# Side-chain preferences at a minibinder interface with a DUF5648 domain

A lone arginine stands out on the target surface considered here, projecting from a helix in a site otherwise rich in tyrosines, leucines and histidines. The target is a DUF5648 domain-containing protein from Mesorhabditis belari, possibly one domain of it, and the binder is a helical minibinder of 64 residues.

Target sequence: MLSTLLLLSLLATARTAPQTGPIEQIDCQRDSVKSCSCKSGAALTPLRRSWNGDLQDHFYTPSRDEQLNYVGLGYKVESDMGFIATATPGDCAGIVPIYRMSHVESHDHFYTTSYIEMLNYLRSYYIESTAIGYCMSGPGCGLIPLHRLTNWTIVDHLYTIDDAEKDRAMQGQYDYNGIQCYVWSSLDATDC

Starting binder: VFDEHYARMSDEDREEIFEKYKELIDRFSPEDAAELRELLEGKGPADLTAAFRNRFVELYLKLR

In silico complex, binder last:
Amino acid sequence: MLSTLLLLSLLATARTAPQTGPIEQIDCQRDSVKSCSCKSGAALTPLRRSWNGDLQDHFYTPSRDEQLNYVGLGYKVESDMGFIATATPGDCAGIVPIYRMSHVESHDHFYTTSYIEMLNYLRSYYIESTAIGYCMSGPGCGLIPLHRLTNWTIVDHLYTIDDAEKDRAMQGQYDYNGIQCYVWSSLDATDC
Amino acid sequence: VFDEHYARMSDEDREEIFEKYKELIDRFSPEDAAELRELLEGKGPADLTAAFRNRFVELYLKLR
Repeated sequence: MLSTLLLLSLLATARTAPQTGPIEQIDCQRDSVKSCSCKSGAALTPLRRSWNGDLQDHFYTPSRDEQLNYVGLGYKVESDMGFIATATPGDCAGIVPIYRMSHVESHDHFYTTSYIEMLNYLRSYYIESTAIGYCMSGPGCGLIPLHRLTNWTIVDHLYTIDDAEKDRAMQGQYDYNGIQCYVWSSLDATDC
Repeated sequence: VFDEHYARMSDEDREEIFEKYKELIDRFSPEDAAELRELLEGKGPADLTAAFRNRFVELYLKLR
């Protein structure tokens, strides 16, 4: 009985432990004294978030038209989660793609910048691997963290730039996974 | 983007992912599952095309 209780406590603690960002990210801070940056500038667009309470799913897209299509599927528009690049300009240290994946049975949407994590989710009945845009693998001027959280009870992934929302979700049923990547704080944030 | 990563995968990885898609067909209505199975009849991992994946998603999303 005591050993069983200890094992359950360890498993619960391990499931709620903080995570750092994805292993495969290029960390501009560690690889040089300079920040992650796009010298030529990047064409930015909002990372648009929506929520479906019946499906219990957060959905993210750079496309206004795609977001509107999802409103037709019962999603409600929420606040944007910063700004992402629409392409990779040639002089953009630390830029990484955001892969979007879908889980058919749960309707969950999962987003990662890690190629290996994407492959693992494809093996776990997630479909697609659409690059929806680009973000930065480390901190830099005009960049803010995009936090990732997971609720395995409802099978939902939550991405937020709002520290208060992150903290409230962690007090609820969401486990903190870490910083997925860094997004721009505004359309003009590429020039500091 | 999927197609680029899929093309670079090992034969083993492509086979596994293709099998996962085939297994998922069983979760659709009988009518939609029959359509998806017909599209894959006599096909292998190389036939997990953008056209097939788009139809797969259309049938899934339009039912929900």

The structures and every gain or loss in binding are computational predictions, untested by experiment.

That arginine, target R123, forms salt bridges with D13 and E16 of the binder's second helix, which continues past target Y125, V104 and E105. The first helix meets target Y99, Y115 and M118, while the fourth helix and the terminal residue reach target I127, E128 and H107. All mutations are in the binder, and each mutant is compared with the template, the best design up to that point.

## 1. E16D, Y21L and L24Y

All three positions lie in the second helix. E16 pairs with target R123, Y21 packs against target I127 and hydrogen-bonds to the backbone of E128, and L24 rests on target V104 and Y125. The mutant scores below the template. It has no reliable binding pose, so the shorter acid, the lost phenol and the bulkier residue at 24 are all possible causes.

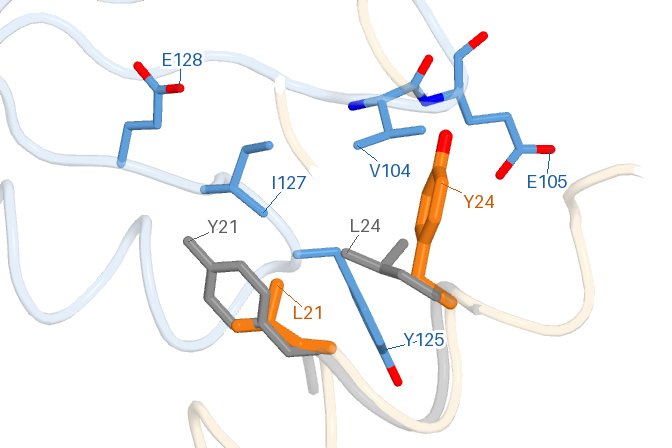
L24Y and Y21L on the template's pose near target V104, Y125, I127 and E128, with old side chains gray, new ones orange and target residues blue. In every panel, a dashed line is a polar contact in that particular model; the text counts only contacts that most of the models share.

## 2. Y21L

Here only Y21, the contact with target I127 and E128, is replaced. This mutant scores below the template and cannot be placed with confidence. Leucine remains hydrophobic but has neither the reach of the ring nor its hydroxyl, and either loss may matter.

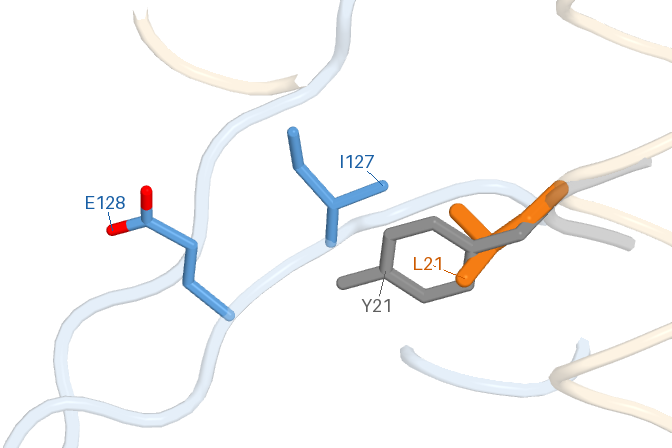
Y21L on the template's pose, beside target I127 and E128.

## 3. R64F

The binder's terminal residue, R64, packs only against target H107. With phenylalanine there, the design scores above the template and takes its place. The ring keeps H107 and adds target L55, Y70, L73 and Y75. This largely nonpolar cluster probably suits a flat hydrocarbon better than a charged group that is costly to remove from water.

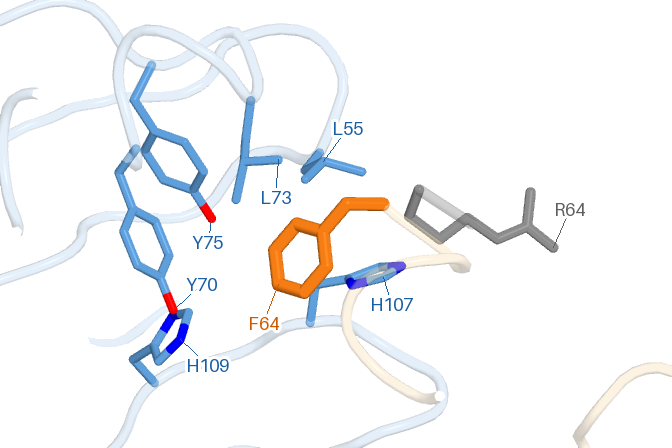
R64F among target L55, Y70, L73, Y75, H107 and H109.

## 4. Y60F

In the template, which now carries F64, Y60 of the fourth helix packs against target S102, V104 and I127. Removing its hydroxyl gives a mutant that scores far below the template, and no dependable pose emerges. In the starting design Y60 hydrogen-bonds to target H107 and the V104 backbone, which suggests a polar role, although those bonds are not evident in the current template.

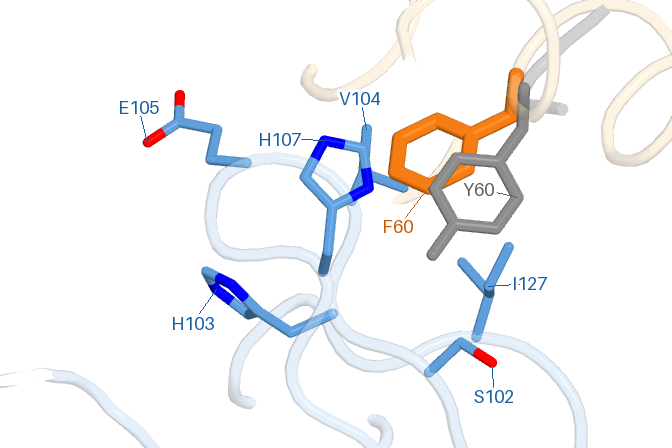
Y60F on the template's pose, near target S102, V104, H107 and I127.

## 5. H5F

H5, in the first helix, hydrogen-bonds to target Y99 and packs against Y99, Y115 and M118. The phenylalanine mutant scores far above the template and is carried forward. F5 gives up Y99, keeps Y115 and M118, and reaches target L119 and L122, while binder V1 loses target A131. Burying a nonpolar ring against this hydrophobic helix face appears to be worth more than the hydrogen bond.

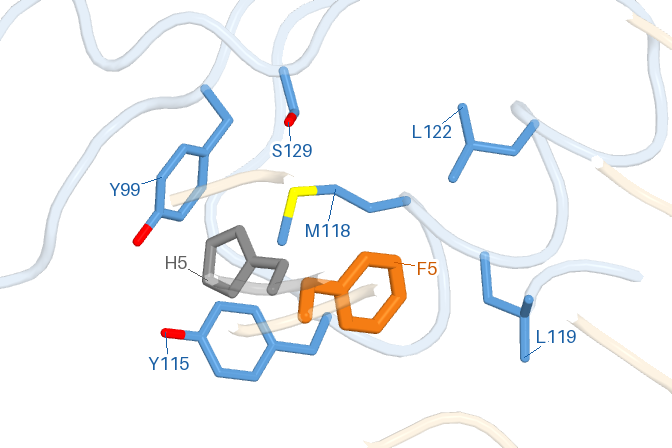
H5F with target Y99, Y115, M118, L119 and L122.

## 6. E23L, L24V and R27G

Along the second helix, E23 hydrogen-bonds to target Y125, L24 packs against Y125 and V104, and R27 touches V104 and forms a salt bridge with target E105. Together the replacements score far below the template. The pose becomes uncertain. Two polar partners are removed, and valine and glycine both favor helices less than the residues they replace, but these effects cannot be separated.

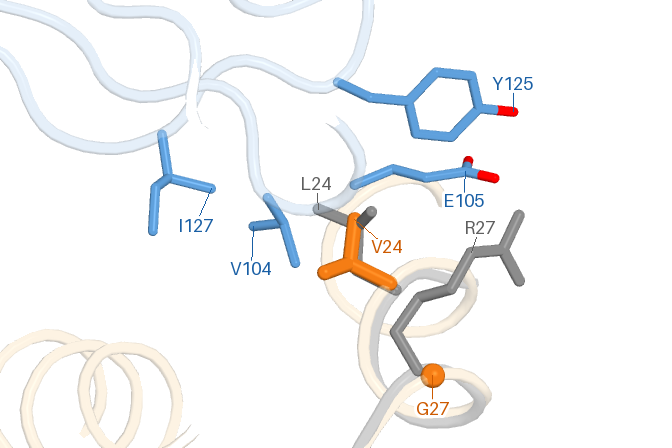
L24V and R27G on the template's pose, near target V104, E105 and Y125.

## 7. F2Y, E16Q and F56M

F2, near the amino terminus, touches target L122, E16 pairs with target R123, and F56 in the fourth helix rests on target I127. The combination scores far below the template. In a shifted pose, Y2 meets target M118, M56 retains I127, and neutral Q16 only grazes R123. Binder V57 also loses target E128, and F64 loses target Y70 and H109. The missing salt bridge may contribute, though it is not tested alone.

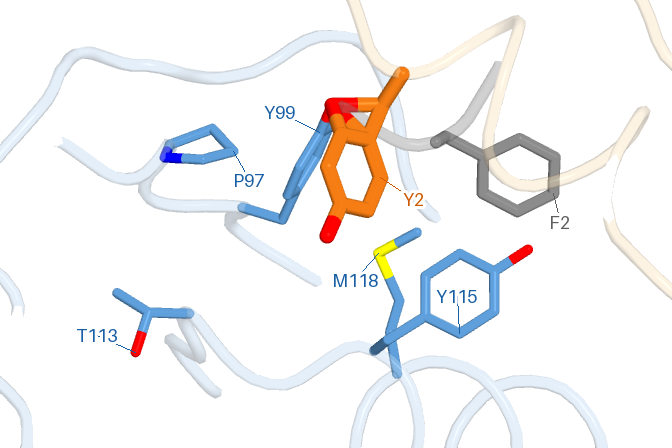
F2Y near target Y99, Y115 and M118, with the old binder laid onto the new pose.

## 8. F5I, M9R and Y60L

F5 covers target Y115, M118, L119 and L122, the loop residue M9 touches L119, and Y60 lies against target S102, V104 and I127. This mutant scores far below the template. It binds differently in the model: I5 meets target S106 and V155, R9 hydrogen-bonds to the backbone of target E105 and S106, and L60 keeps only I127. Removing two rings while adding a charge beside a leucine plausibly undermines the original arrangement.

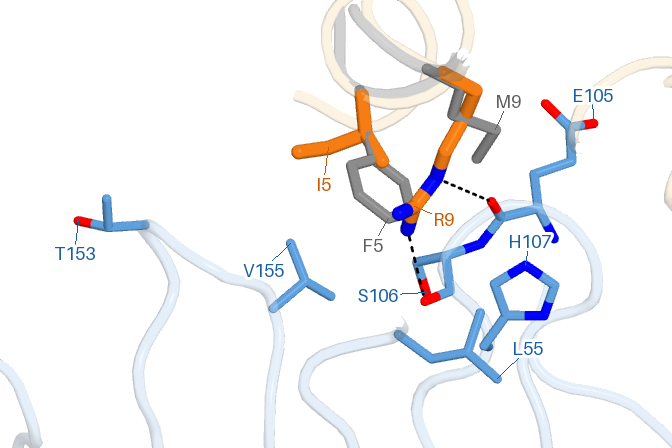
F5I and M9R near target E105, S106 and V155, with the old binder laid onto the new pose.

## 9. F2H

Histidine replaces F2, which packs against target L122. The result scores far below the template, with no trustworthy pose. A more polar ring may cover the leucine less well, but the effect could depend on the surrounding binder sequence.

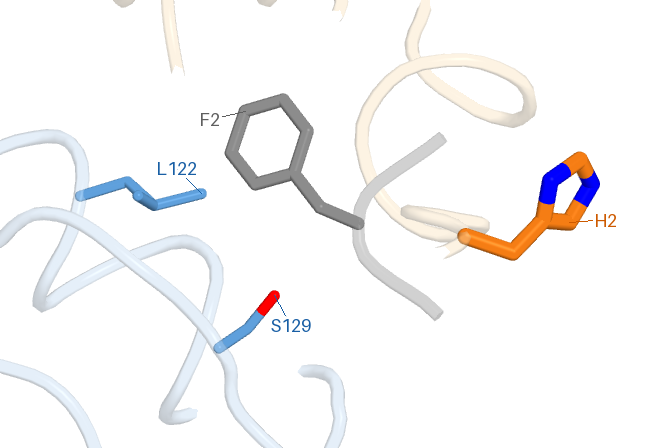
F2H on the template's pose, near target L122 and S129.

## 10. F64V

F64 contacts target L55, Y70, L73, Y75, H107 and H109. With valine in its place, the design scores far below the template and its placement is unresolved. Valine is probably too short to span the cluster. Taken with the arginine result, this suggests that the position needs size as well as nonpolar character.

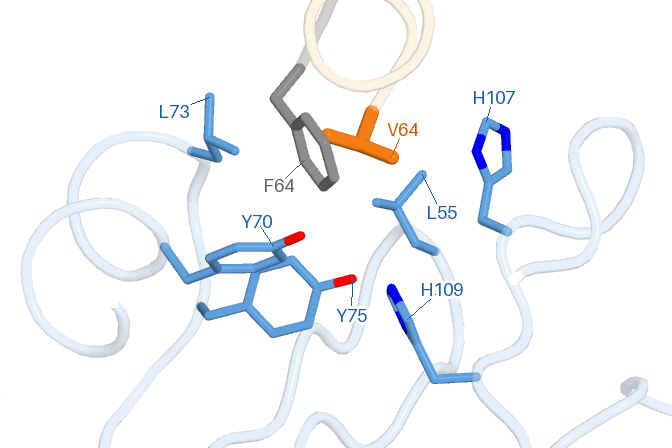
F64V with target L55, Y70, L73, Y75, H107 and H109.

## 11. I17M, K20R and F56Y

In the second helix, I17 touches target L122, and K20 packs against target R123 and Y125 and hydrogen-bonds to the latter. F56 rests on target I127. The triple mutant scores far below the template. Each exchange is chemically conservative, but without a credible pose there are no contacts to explain the drop.

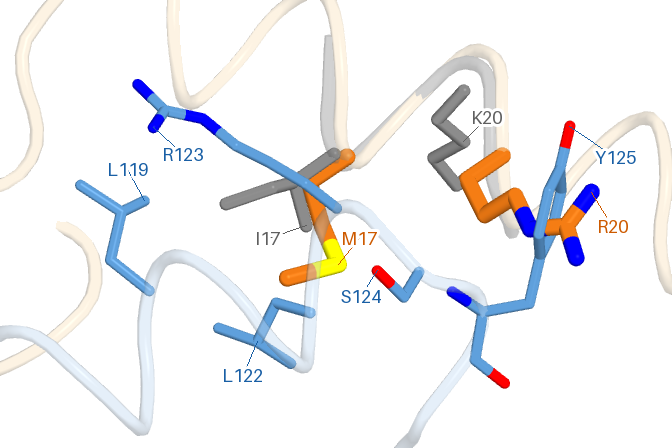
K20R and I17M on the template's pose, near target L122, R123 and Y125.

## 12. F56Y, Y60I and L61F

These mutations cluster in the fourth helix, where F56 touches target I127, Y60 meets target S102, V104 and I127, and L61 just brushes target Y70. The design scores far below the template, and its binding geometry is undetermined. Loss of Y60 is a reasonable suspect given mutant 4, although the other two mutations may contribute.

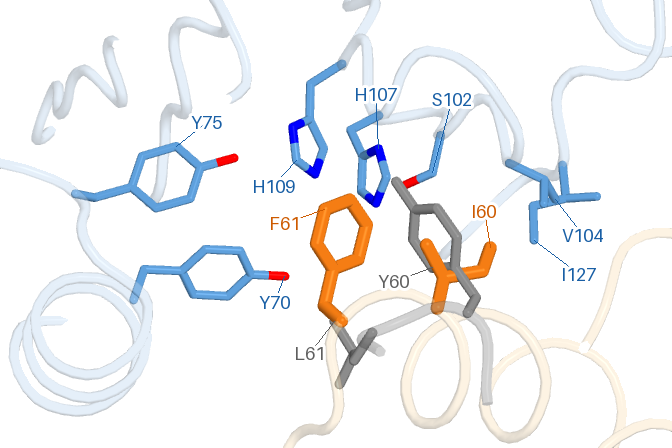
Y60I and L61F near target Y70, S102, V104, H107 and I127.

## 13. Y60F

The hydroxyl of Y60 is removed again, now in a template containing F5, where the tyrosine still lies against target S102, V104 and I127. The mutant scores far below the template. F60 keeps all three contacts, and binder R53 gains a salt bridge with target E128, so the contacts do not account for the result. Two separate tests nevertheless point to the hydroxyl as important.

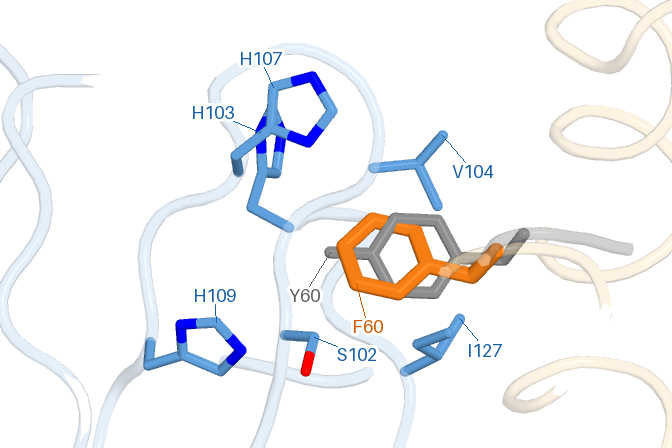
Y60F with target S102, V104, H107 and I127.

## 14. K20T

K20 lies along target R123 and Y125 and hydrogen-bonds to Y125. Threonine at this position scores below the template. The binder adopts a different pose, with T20 against target L119. A short, branched side chain presumably cannot supply both the packing and the distant polar contact of lysine.

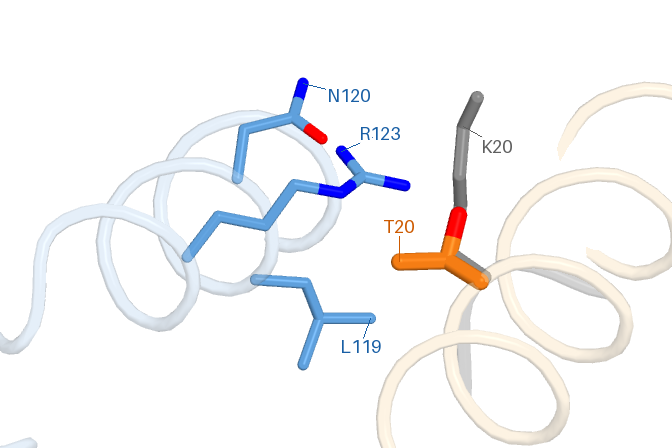
K20T near target L119, N120 and R123, with the old binder laid onto the new pose.

## 15. F2H, R8T and L61I

F2 packs against target L122, R8 in the first helix has no persistent target contact, and L61 skims target Y70. This combination scores above the template and replaces it, with all three mutations retained.

The new residues do little directly: H2 grazes target Y99, T8 has no steady partner, and I61 still only skims Y70. However, binder Y6 now packs against target L122 and E128 and hydrogen-bonds to E128. Meanwhile M9 loses target L119, F56 largely leaves target I127, and F64 loses target H109. Y6 may compensate for F2 at L122, which could explain why histidine is tolerated here but not in mutant 9. No single mutation can be credited.

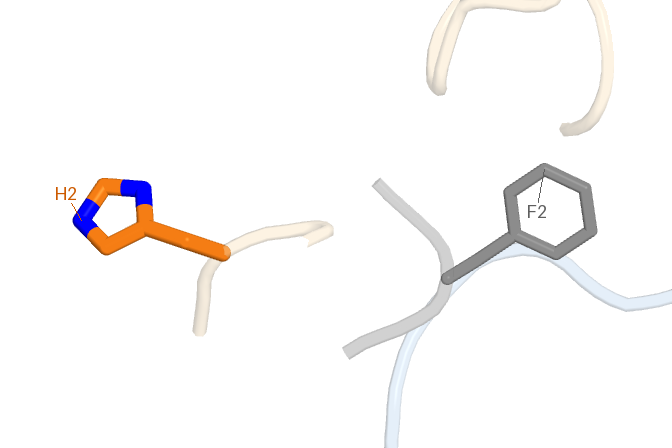
F2H with the old binder laid onto the new pose and no target residue close enough to be drawn.

## 16. F56L

F56 now makes only marginal contact with target I127. The leucine mutant scores below the template. L56 packs against I127, and binder V57 gains target S129 while binder N54 loses it. These contacts do not explain the decline, and the ring may instead support the binder's own packing.

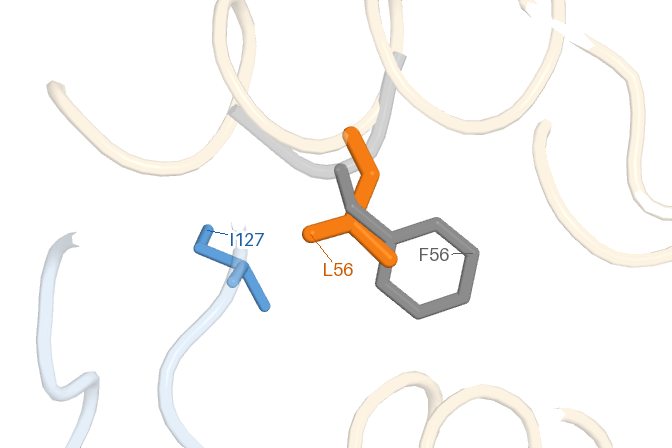
F56L beside target I127.

## What the target favors

The best design is mutant 15, which carries F2H, H5F, R8T, L61I and R64F. It scores far above the starting binder, and its interface is predicted with confidence.

Final binder: VHDEFYATMSDEDREEIFEKYKELIDRFSPEDAAELRELLEGKGPADLTAAFRNRFVELYIKLF

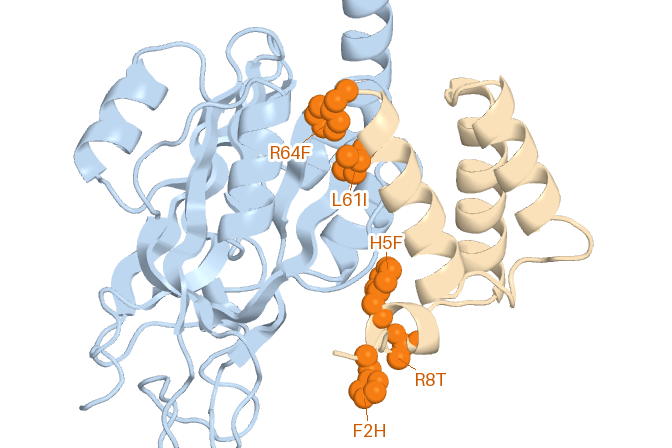
The final complex, with the target pale blue, the binder pale orange and side chains that differ from the start shown as orange spheres.

The predictions favor large nonpolar rings at two separate patches: F5 against target Y115, M118, L119 and L122, and F64 against target L55, Y70, L73, Y75 and H107. They also favor tyrosine at binder position 60, beside target S102, V104 and I127, where even phenylalanine is a poor substitute. Single mutations further support Y21 against target I127, the long K20 along target R123 and Y125, and phenylalanine over leucine at 56.

The modelled interface also includes binder D13 and E16 paired with target R123, R27 with target E105, R53 and Y6 with target E128, and E23 and L24 against target Y125. These contacts are worth preserving, though none is tested individually.

The predictions disfavor histidine at 5, arginine or valine at 64, threonine at 20, leucine at 21 and loss of the Y60 hydroxyl. Histidine at 2 is favored only in company with T8 and I61, so it should not be adopted on its own.